Review of a minibinder against a Methanobrevibacter tetratricopeptide repeat protein

Target sequence: MTTDNHLNSFAELDCETTENHSKTAEELLNVENLDFDNTRYLAEILFKLKRYDESIKQLKRALSLSHDDELLTLIGITYFKMREYETAISIDSRNLNFYLEYISLLMIDGEVEKAKKMYNRMLLYFPLFDKSFDEIEATYQNVIIYSRHI

Starting binder: MSPAEEKARKKKIVKENKKLLAKTQKELAAVENELATNPGLSEGEKKQLKSRINSLQVKIIVIRAVIRVNQ

Backbone model:
């Protein structure tokens, strides 16, 4: 037990060990009719444990208890961690970062035409975005050149 | 390239790109602070700073993608 840590750091309470998170997750999973706040907390713990499928299940349950646009974003983030990129975008289509991250990953994989299609799709939701696809590609090439010189 | 050499190369890419990420995030914070706190900025200067912020945000996203695929 790490009782000494409780006296000296609030920030370290968020750095709980995997064992403590796993214990909390199992306790909460055994509670019937978990309320909104605890269902969301359980989803967060499952996410930190990288149990993403279970986290999404709890986020969807929380959404059924109370509509909250933040939950849609959290579901999208979780799908993004699972590499379900287009699903993440369909869940939260107003999230600019999802588009830009997916475009970058597509360019890394050599899927340039697919990246350009996704860029054009992004512009439907962000028509005033001020960087062209060529500028994004140039940024990617600069980062790759840096990595090659290592 | 052997599997051991590729693994070592990926670790180096991740390490150096984490340094680049931290540097880029610091630059972003400095530009954001300049935009928020400088009353002497013209509208043109504000537009240039906003465009710089967007460029740095794109760069951060690209760096994170590079780190992700090499982990």
């Amino acid at each position: 037990m790490t009782t000494d840590n409780h006296l000296n750091s609030f920030a370290e309470l968020d750095c709980e060990t995997t064992e403590n998170h796993s214990k909390t997750a199992e306790e909460l999973l055994n509670v019937e009719n978990l309320d909104f706040d605890n269902t969301r907390y359980l989803a967060e713990i499952l996410f930190k444990l990288k149990r993403y499928d279970e986290s999404i299940k709890q986020l969807k349950r929380a959404l059924s208890l109370s509509h909250d646009d933040e939950l849609l974003t959290l579901i999208g983030i979780t799908y993004f961690k699972m590499r379900e990129y287009e699903t993440a975008i369909s869940i939260d289509s107003r999230n600019l970062n999802f588009y830009l991250e997916y475009i970058s990953l597509l360019m890394i994989d050599g899927e340039v035409e697919k990246a350009k299609k996704m860029y054009n799709r992004m512009l439907l939701y962000f028509p005033l975005f001020d960087k062209s696809f060529d500028e994004i590609e140039a940024t990617y090439q600069n980062v790759i050149i840096y990595s090659r010189h290592i | 390239m052997s599997p051991a050499e590729e693994k070592a190369r990926k670790k180096k890419i991740v390490k150096e790109n984490k340094k680049l990420l931290a540097k880029t995030q610091k630059e972003l914070a400095a530009v954001e602070n300049e935009l928020a706190t400088n009353p002497g900025l013209s509208e043109g200067e504000k537009k240039q700073l906003k465009s710089r912020i967007n460029s740095l945000q794109v760069k951060i996203i690209v760096i994170r993608a590079v780190i992700r695929v090499n982990q």

All structures and changes in binding described here were computed, and none was measured.

Design 1. K59S shortened a lysine on the binder's second helix that lay against target T139. With this replacement, binding was predicted to be compromised, and the starting binder remained the incumbent. Serine only grazed T139, suggesting that the lysine's long hydrocarbon stem supplied useful packing.

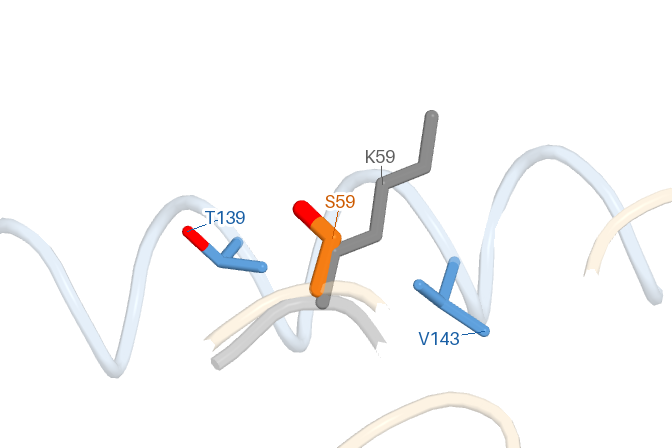
K59S near target T139 and V143, with the old side chain gray, the new one orange and target residues blue. Dashes in these pictures mark polar contacts in a single prediction; the text follows the consensus of the predictions, so the two can differ.

Design 2. S55I+V62L changed a second-helix serine hydrogen-bonded to target K131 and a valine resting on target Y140 and V143. Placed in the incumbent, the pair shifted predicted binding unfavorably and was dropped. Isoleucine met K131 without a hydrogen bond, while leucine traded V143 for target S104 and T139. Either the lost bond or the added bulk could have been responsible.

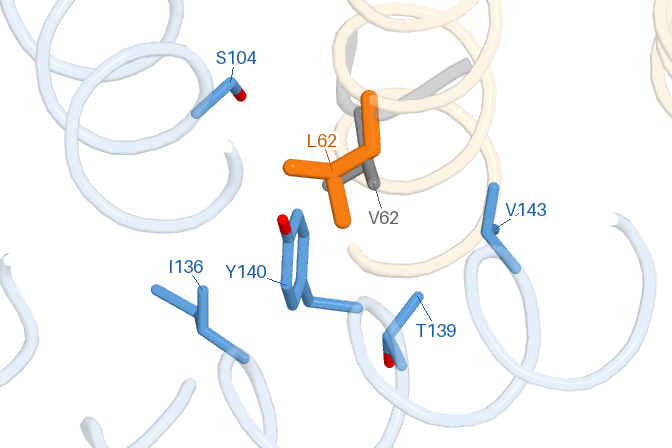
V62L near target S104, T139, Y140 and V143.

Design 3. A65I enlarged a second-helix alanine that touched target L105. The binder bearing it was predicted to perform like the incumbent, so alanine stayed. Isoleucine also reached target E101 and I108, so there was apparently room for it but little reward.

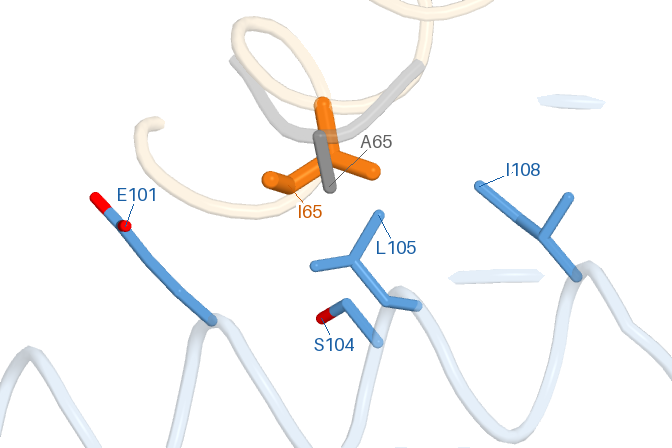
A65I near target E101, S104, L105 and I108.

Design 4. E16S+K59E replaced a first-helix glutamate, which touched target I150 and shared a backbone hydrogen bond with target Y146, and reversed the charge of the lysine on target T139. The change seemed to hurt predicted binding badly and was discarded. No reliable bound structure emerged, so contacts could not show which replacement mattered.

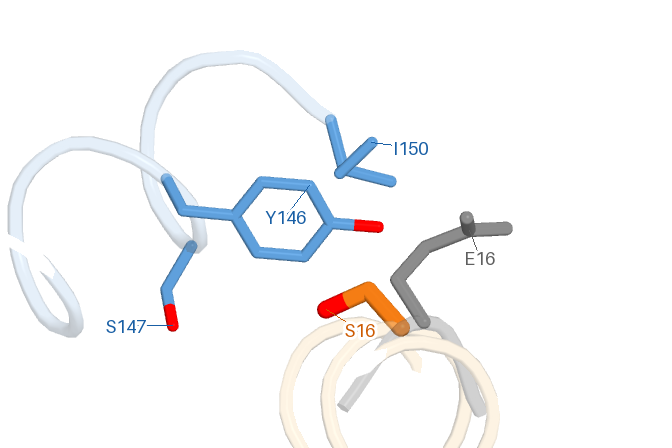
E16S near target Y146, S147 and I150.

Design 5. L20K put a charge where a first-helix leucine leaned on target Y146. So engineered, the binder was expected to be a far looser partner, and leucine stayed. The variant could not be placed on the target with confidence. The tyrosine ring may have been better served by a compact, nonpolar neighbor.

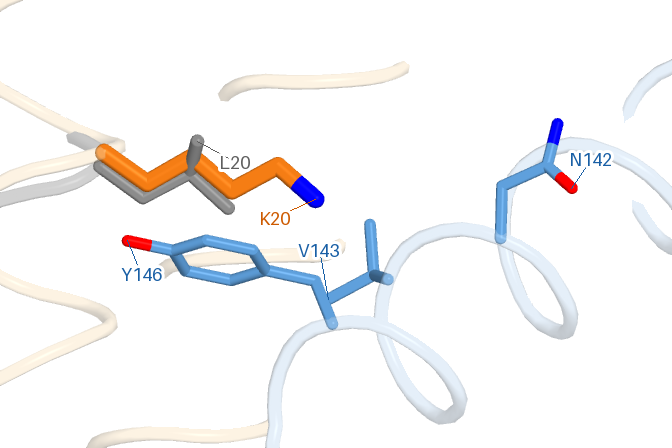
L20K near target N142, V143 and Y146.

Design 6. E16Y put an aromatic ring in place of the glutamate beside target Y146 and I150. With this replacement, binding was predicted to be essentially untouched, and the incumbent stood. Tyrosine lay against both residues, but the backbone hydrogen bond vanished and binder L20 lost contact with Y146. Gains and losses may have cancelled.

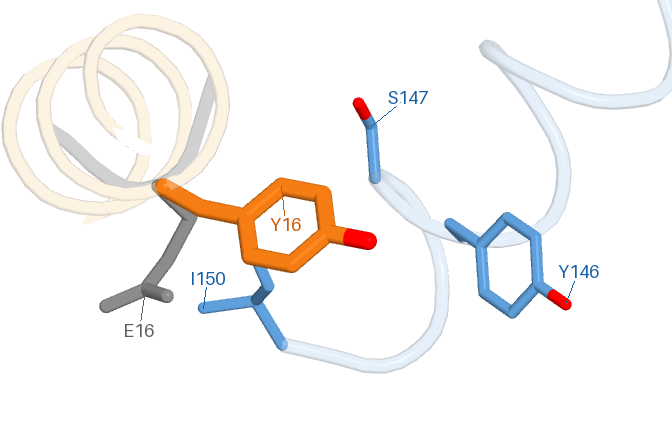
E16Y near target Y146, S147 and I150.

Design 7. A65P substituted proline for the alanine on target L105. Placed in the incumbent, it shifted computed binding unfavorably and was rejected. Proline touched target L100 and E101 instead, and binder S51 lost its hydrogen bond to target D130. Lacking a backbone amide hydrogen, proline probably disturbed the second helix and the way it sat.

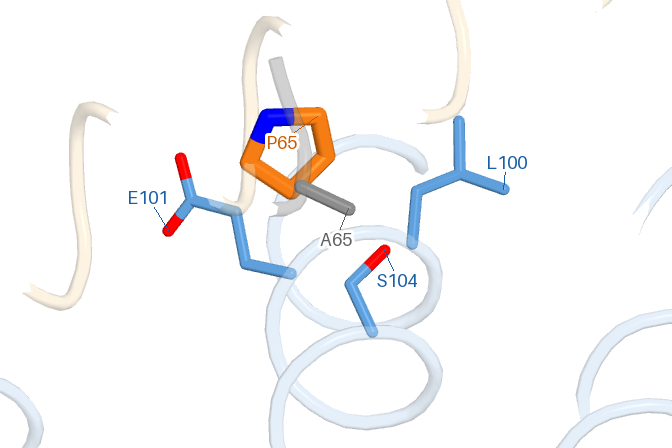
A65P near target L100, E101 and S104, with the old binder laid onto the new pose.

Design 8. V58R replaced a second-helix valine nestled against target I136 and T139. The binder bearing it underperformed the incumbent by a wide margin in the prediction and was set aside. No dependable complex was obtained. A long, charged side chain probably fitted poorly into this largely nonpolar patch, with target K131 nearby.

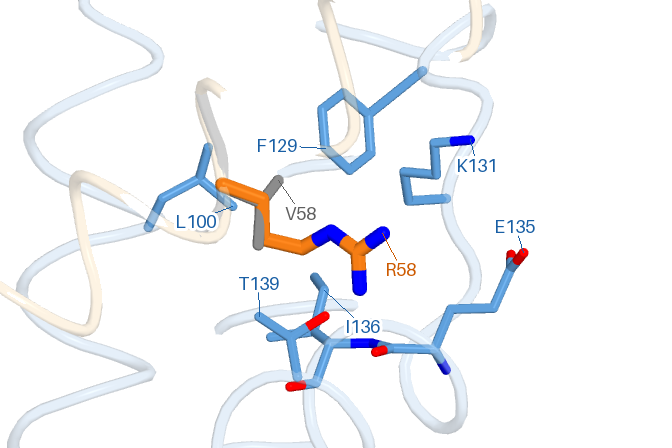
V58R near target L100, F129, K131, I136 and T139, with the variant laid onto the earlier design's pose.

Design 9. A65F introduced a large ring at the alanine facing target L105. The change seemed to hurt modelled binding severely, and alanine again stayed. The binder's placement became uncertain. Since isoleucine had been tolerated, the rigid ring probably exceeded the space available.

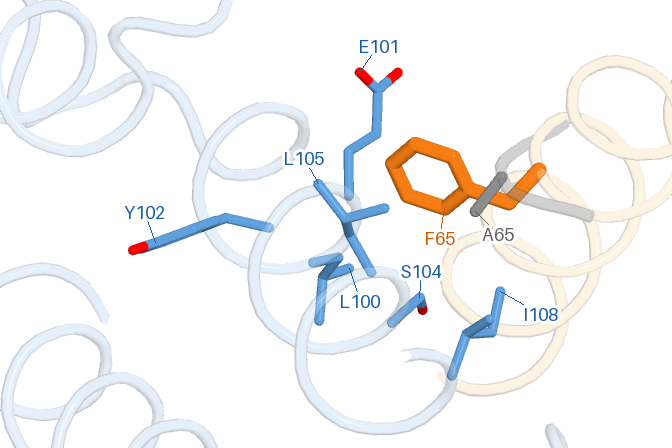
A65F near target E101, S104, L105 and I108.

Design 10. E16A trimmed the glutamate beside target Y146 and I150 to a methyl group. The target was predicted to find this binder a tighter partner, and it became the incumbent. Alanine kept both the backbone hydrogen bond and the I150 contact, so the contacts did not explain the gain. Its strong preference for helices may have contributed.

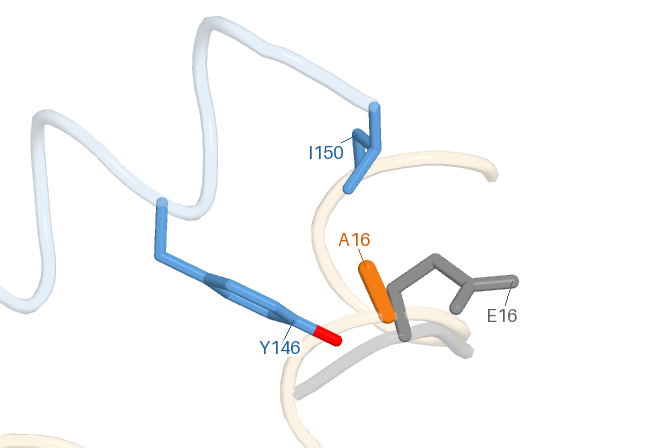
E16A near target Y146 and I150.

Design 11. V62A shrank the valine on target Y140 and V143. With this replacement, binding was expected to be much the same, and valine was retained. Alanine still touched both residues. Binder A65 lost target L105, while binder V66 gained target V143 and binder N54 gained target K131, so small adjustments may have offset the missing bulk.

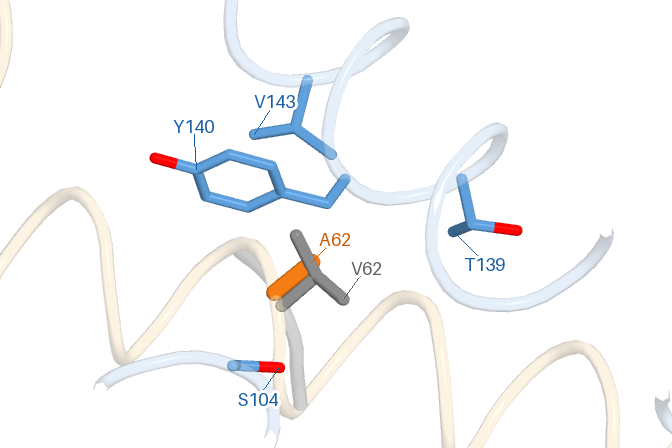
V62A near target S104, T139, Y140 and V143.

Design 12. I61T put a smaller, polar residue where a second-helix isoleucine pressed on target N97, L100 and E101. Placed in the incumbent, it shifted predicted binding very favorably and was carried forward. Threonine kept those neighbors, while binder N54 gained target F129 and K131, and binder V58 gained L100. Less hydrophobic bulk beside polar N97 and E101 probably let the helix settle more closely.

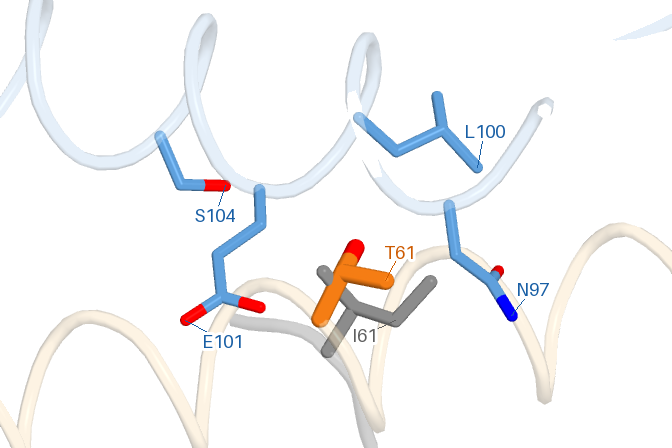
I61T near target N97, L100, E101 and S104.

Design 13. I63L+R68H altered two second-helix residues. The isoleucine touched target V143, while the arginine lay against target F80, Y85 and L105, hydrogen-bonded to the F80 backbone and formed a salt bridge with target E101. The binder bearing both was predicted to perform like the incumbent and was not adopted. Leucine kept V143, and histidine exchanged the arginine's interactions for contact with target R83 and a hydrogen bond to Y85. The salt bridge therefore appeared replaceable, at least in this combination.

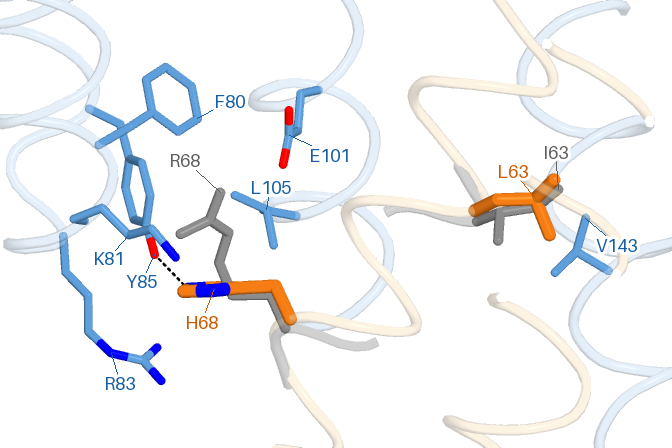
I63L+R68H near target F80, R83, Y85, E101 and V143.

Design 14. K59L exchanged the lysine on target T139 for a nonpolar residue. The change seemed to do nothing appreciable to computed binding, and lysine stayed. Leucine preserved the T139 contact. Set beside the serine result, this suggested that reach mattered more here than positive charge.

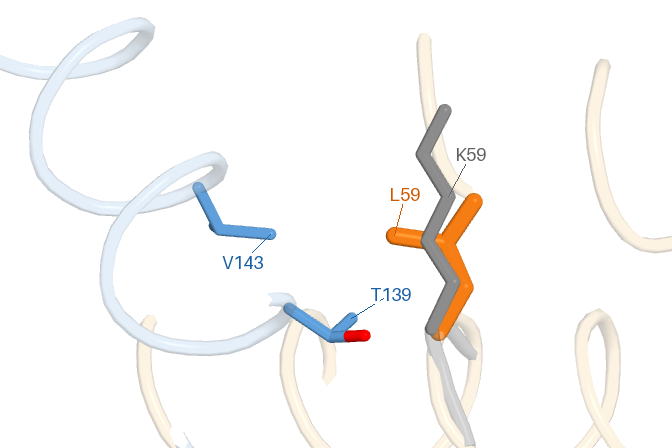
K59L near target T139 and V143.

Design 15. N17H replaced a first-helix asparagine hydrogen-bonded to target S147. So engineered, the binder was expected to be a practically unchanged partner, and the incumbent held. Histidine kept the bond and rested against target Y146 and S147, but binder A16 lost its packing and backbone hydrogen bond with Y146, perhaps an even trade.

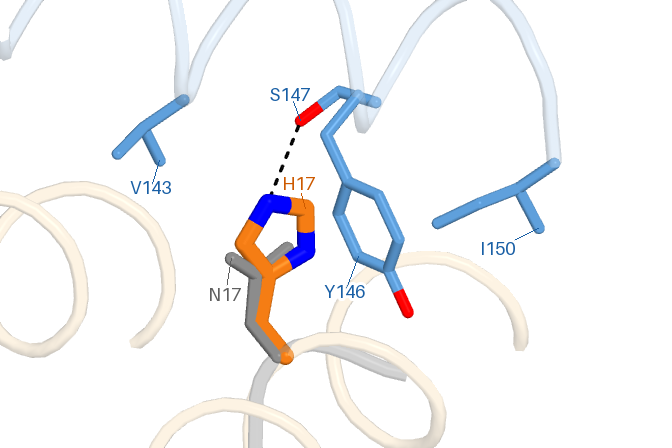
N17H near target V143, Y146, S147 and I150.

Design 16. N17H+T61G combined the same replacement beside target S147 with removal of the threonine side chain on target N97, L100 and E101. With both made, binding was predicted to improve, and this became the incumbent. Histidine behaved as before, glycine only brushed target L100, E101 and S104, and binder V58 gained target K131. Because N17H alone had been neutral, the gain pointed to T61G, at least alongside histidine. Less bulk again seemed to ease the helix's approach.

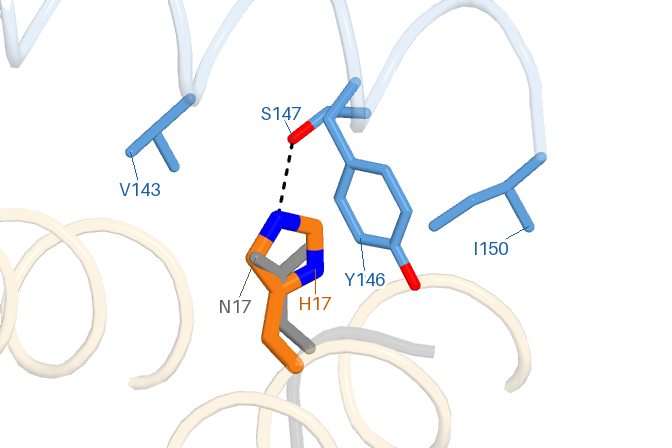
N17H near target V143, Y146, S147 and I150.

Design 17. I13V+Q57V changed a first-helix isoleucine that skimmed target I150 and a second-helix glutamine lying on target L96. Placed in the incumbent, the pair left predicted binding about where it was and was not kept. Binder V13 remained marginal, while V57 held L96 and added target L100. Both positions were perhaps too peripheral to matter much.

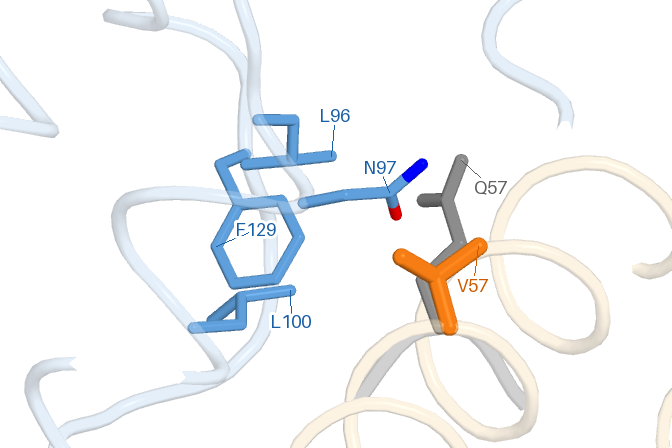
Q57V near target L96, N97, L100 and F129.

Design 18. A16F enlarged the alanine touching target I150. The binder bearing it matched the incumbent in predicted binding, so alanine remained. Phenylalanine lay on target Y146 instead, while binder H17 and L20 both lost contact with that ring. Like tyrosine earlier, it seemed to displace existing packing without adding to it.

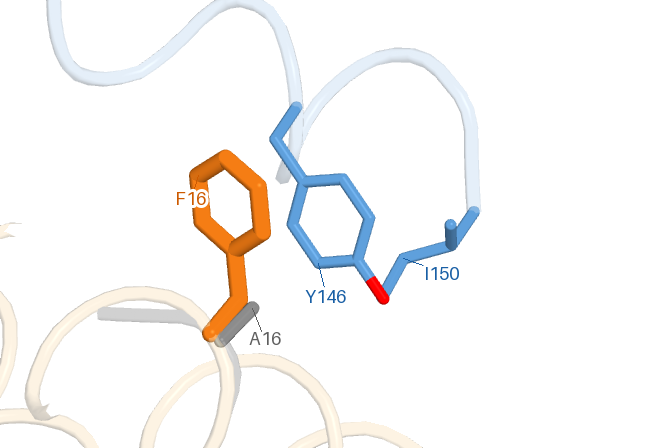
A16F near target Y146 and I150.

The best binder was design 16, which carried E16A+N17H+I61G relative to the start. It had a confidently modelled interface and was predicted to bind far better than the starting binder.

Final sequence: MSPAEEKARKKKIVKAHKKLLAKTQKELAAVENELATNPGLSEGEKKQLKSRINSLQVKIGVIRAVIRVNQ

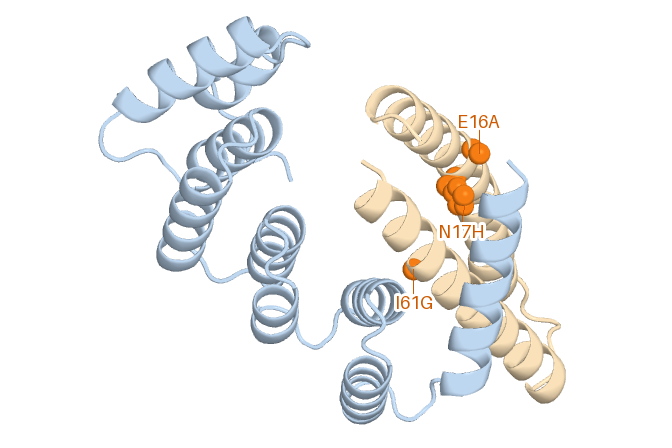
The whole final complex, with the target pale blue, the binder pale orange and side chains that differ from the start as orange spheres.

The predictions favored a closely seated second helix, with binder V58 among target L100, F129, K131, I136 and T139, binder V62 and I63 on target V143, and binder A65 and V69 on target L105 and I108 respectively. The clearest gains came from shrinking binder position 61, opposite target L100 and E101, to threonine and then glycine. Binder position 59 suited lysine or leucine, 62 valine or alanine, and 65 alanine or isoleucine. Polar contacts flanked this core, with binder S51 and S55 bonding to the target's D130 and K131 loop and binder R68 pairing with target E101.

On the first helix, the predictions favored alanine at 16, a hydrogen-bonding residue at 17 for target S147, and leucine at 20 against target Y146. Aromatic rings at 16 brought no gain. The predictions disfavored lysine at binder position 20, arginine at 58, serine at 59, and proline or phenylalanine at 65, along with S55I+V62L and E16S+K59E, which were judged only as pairs.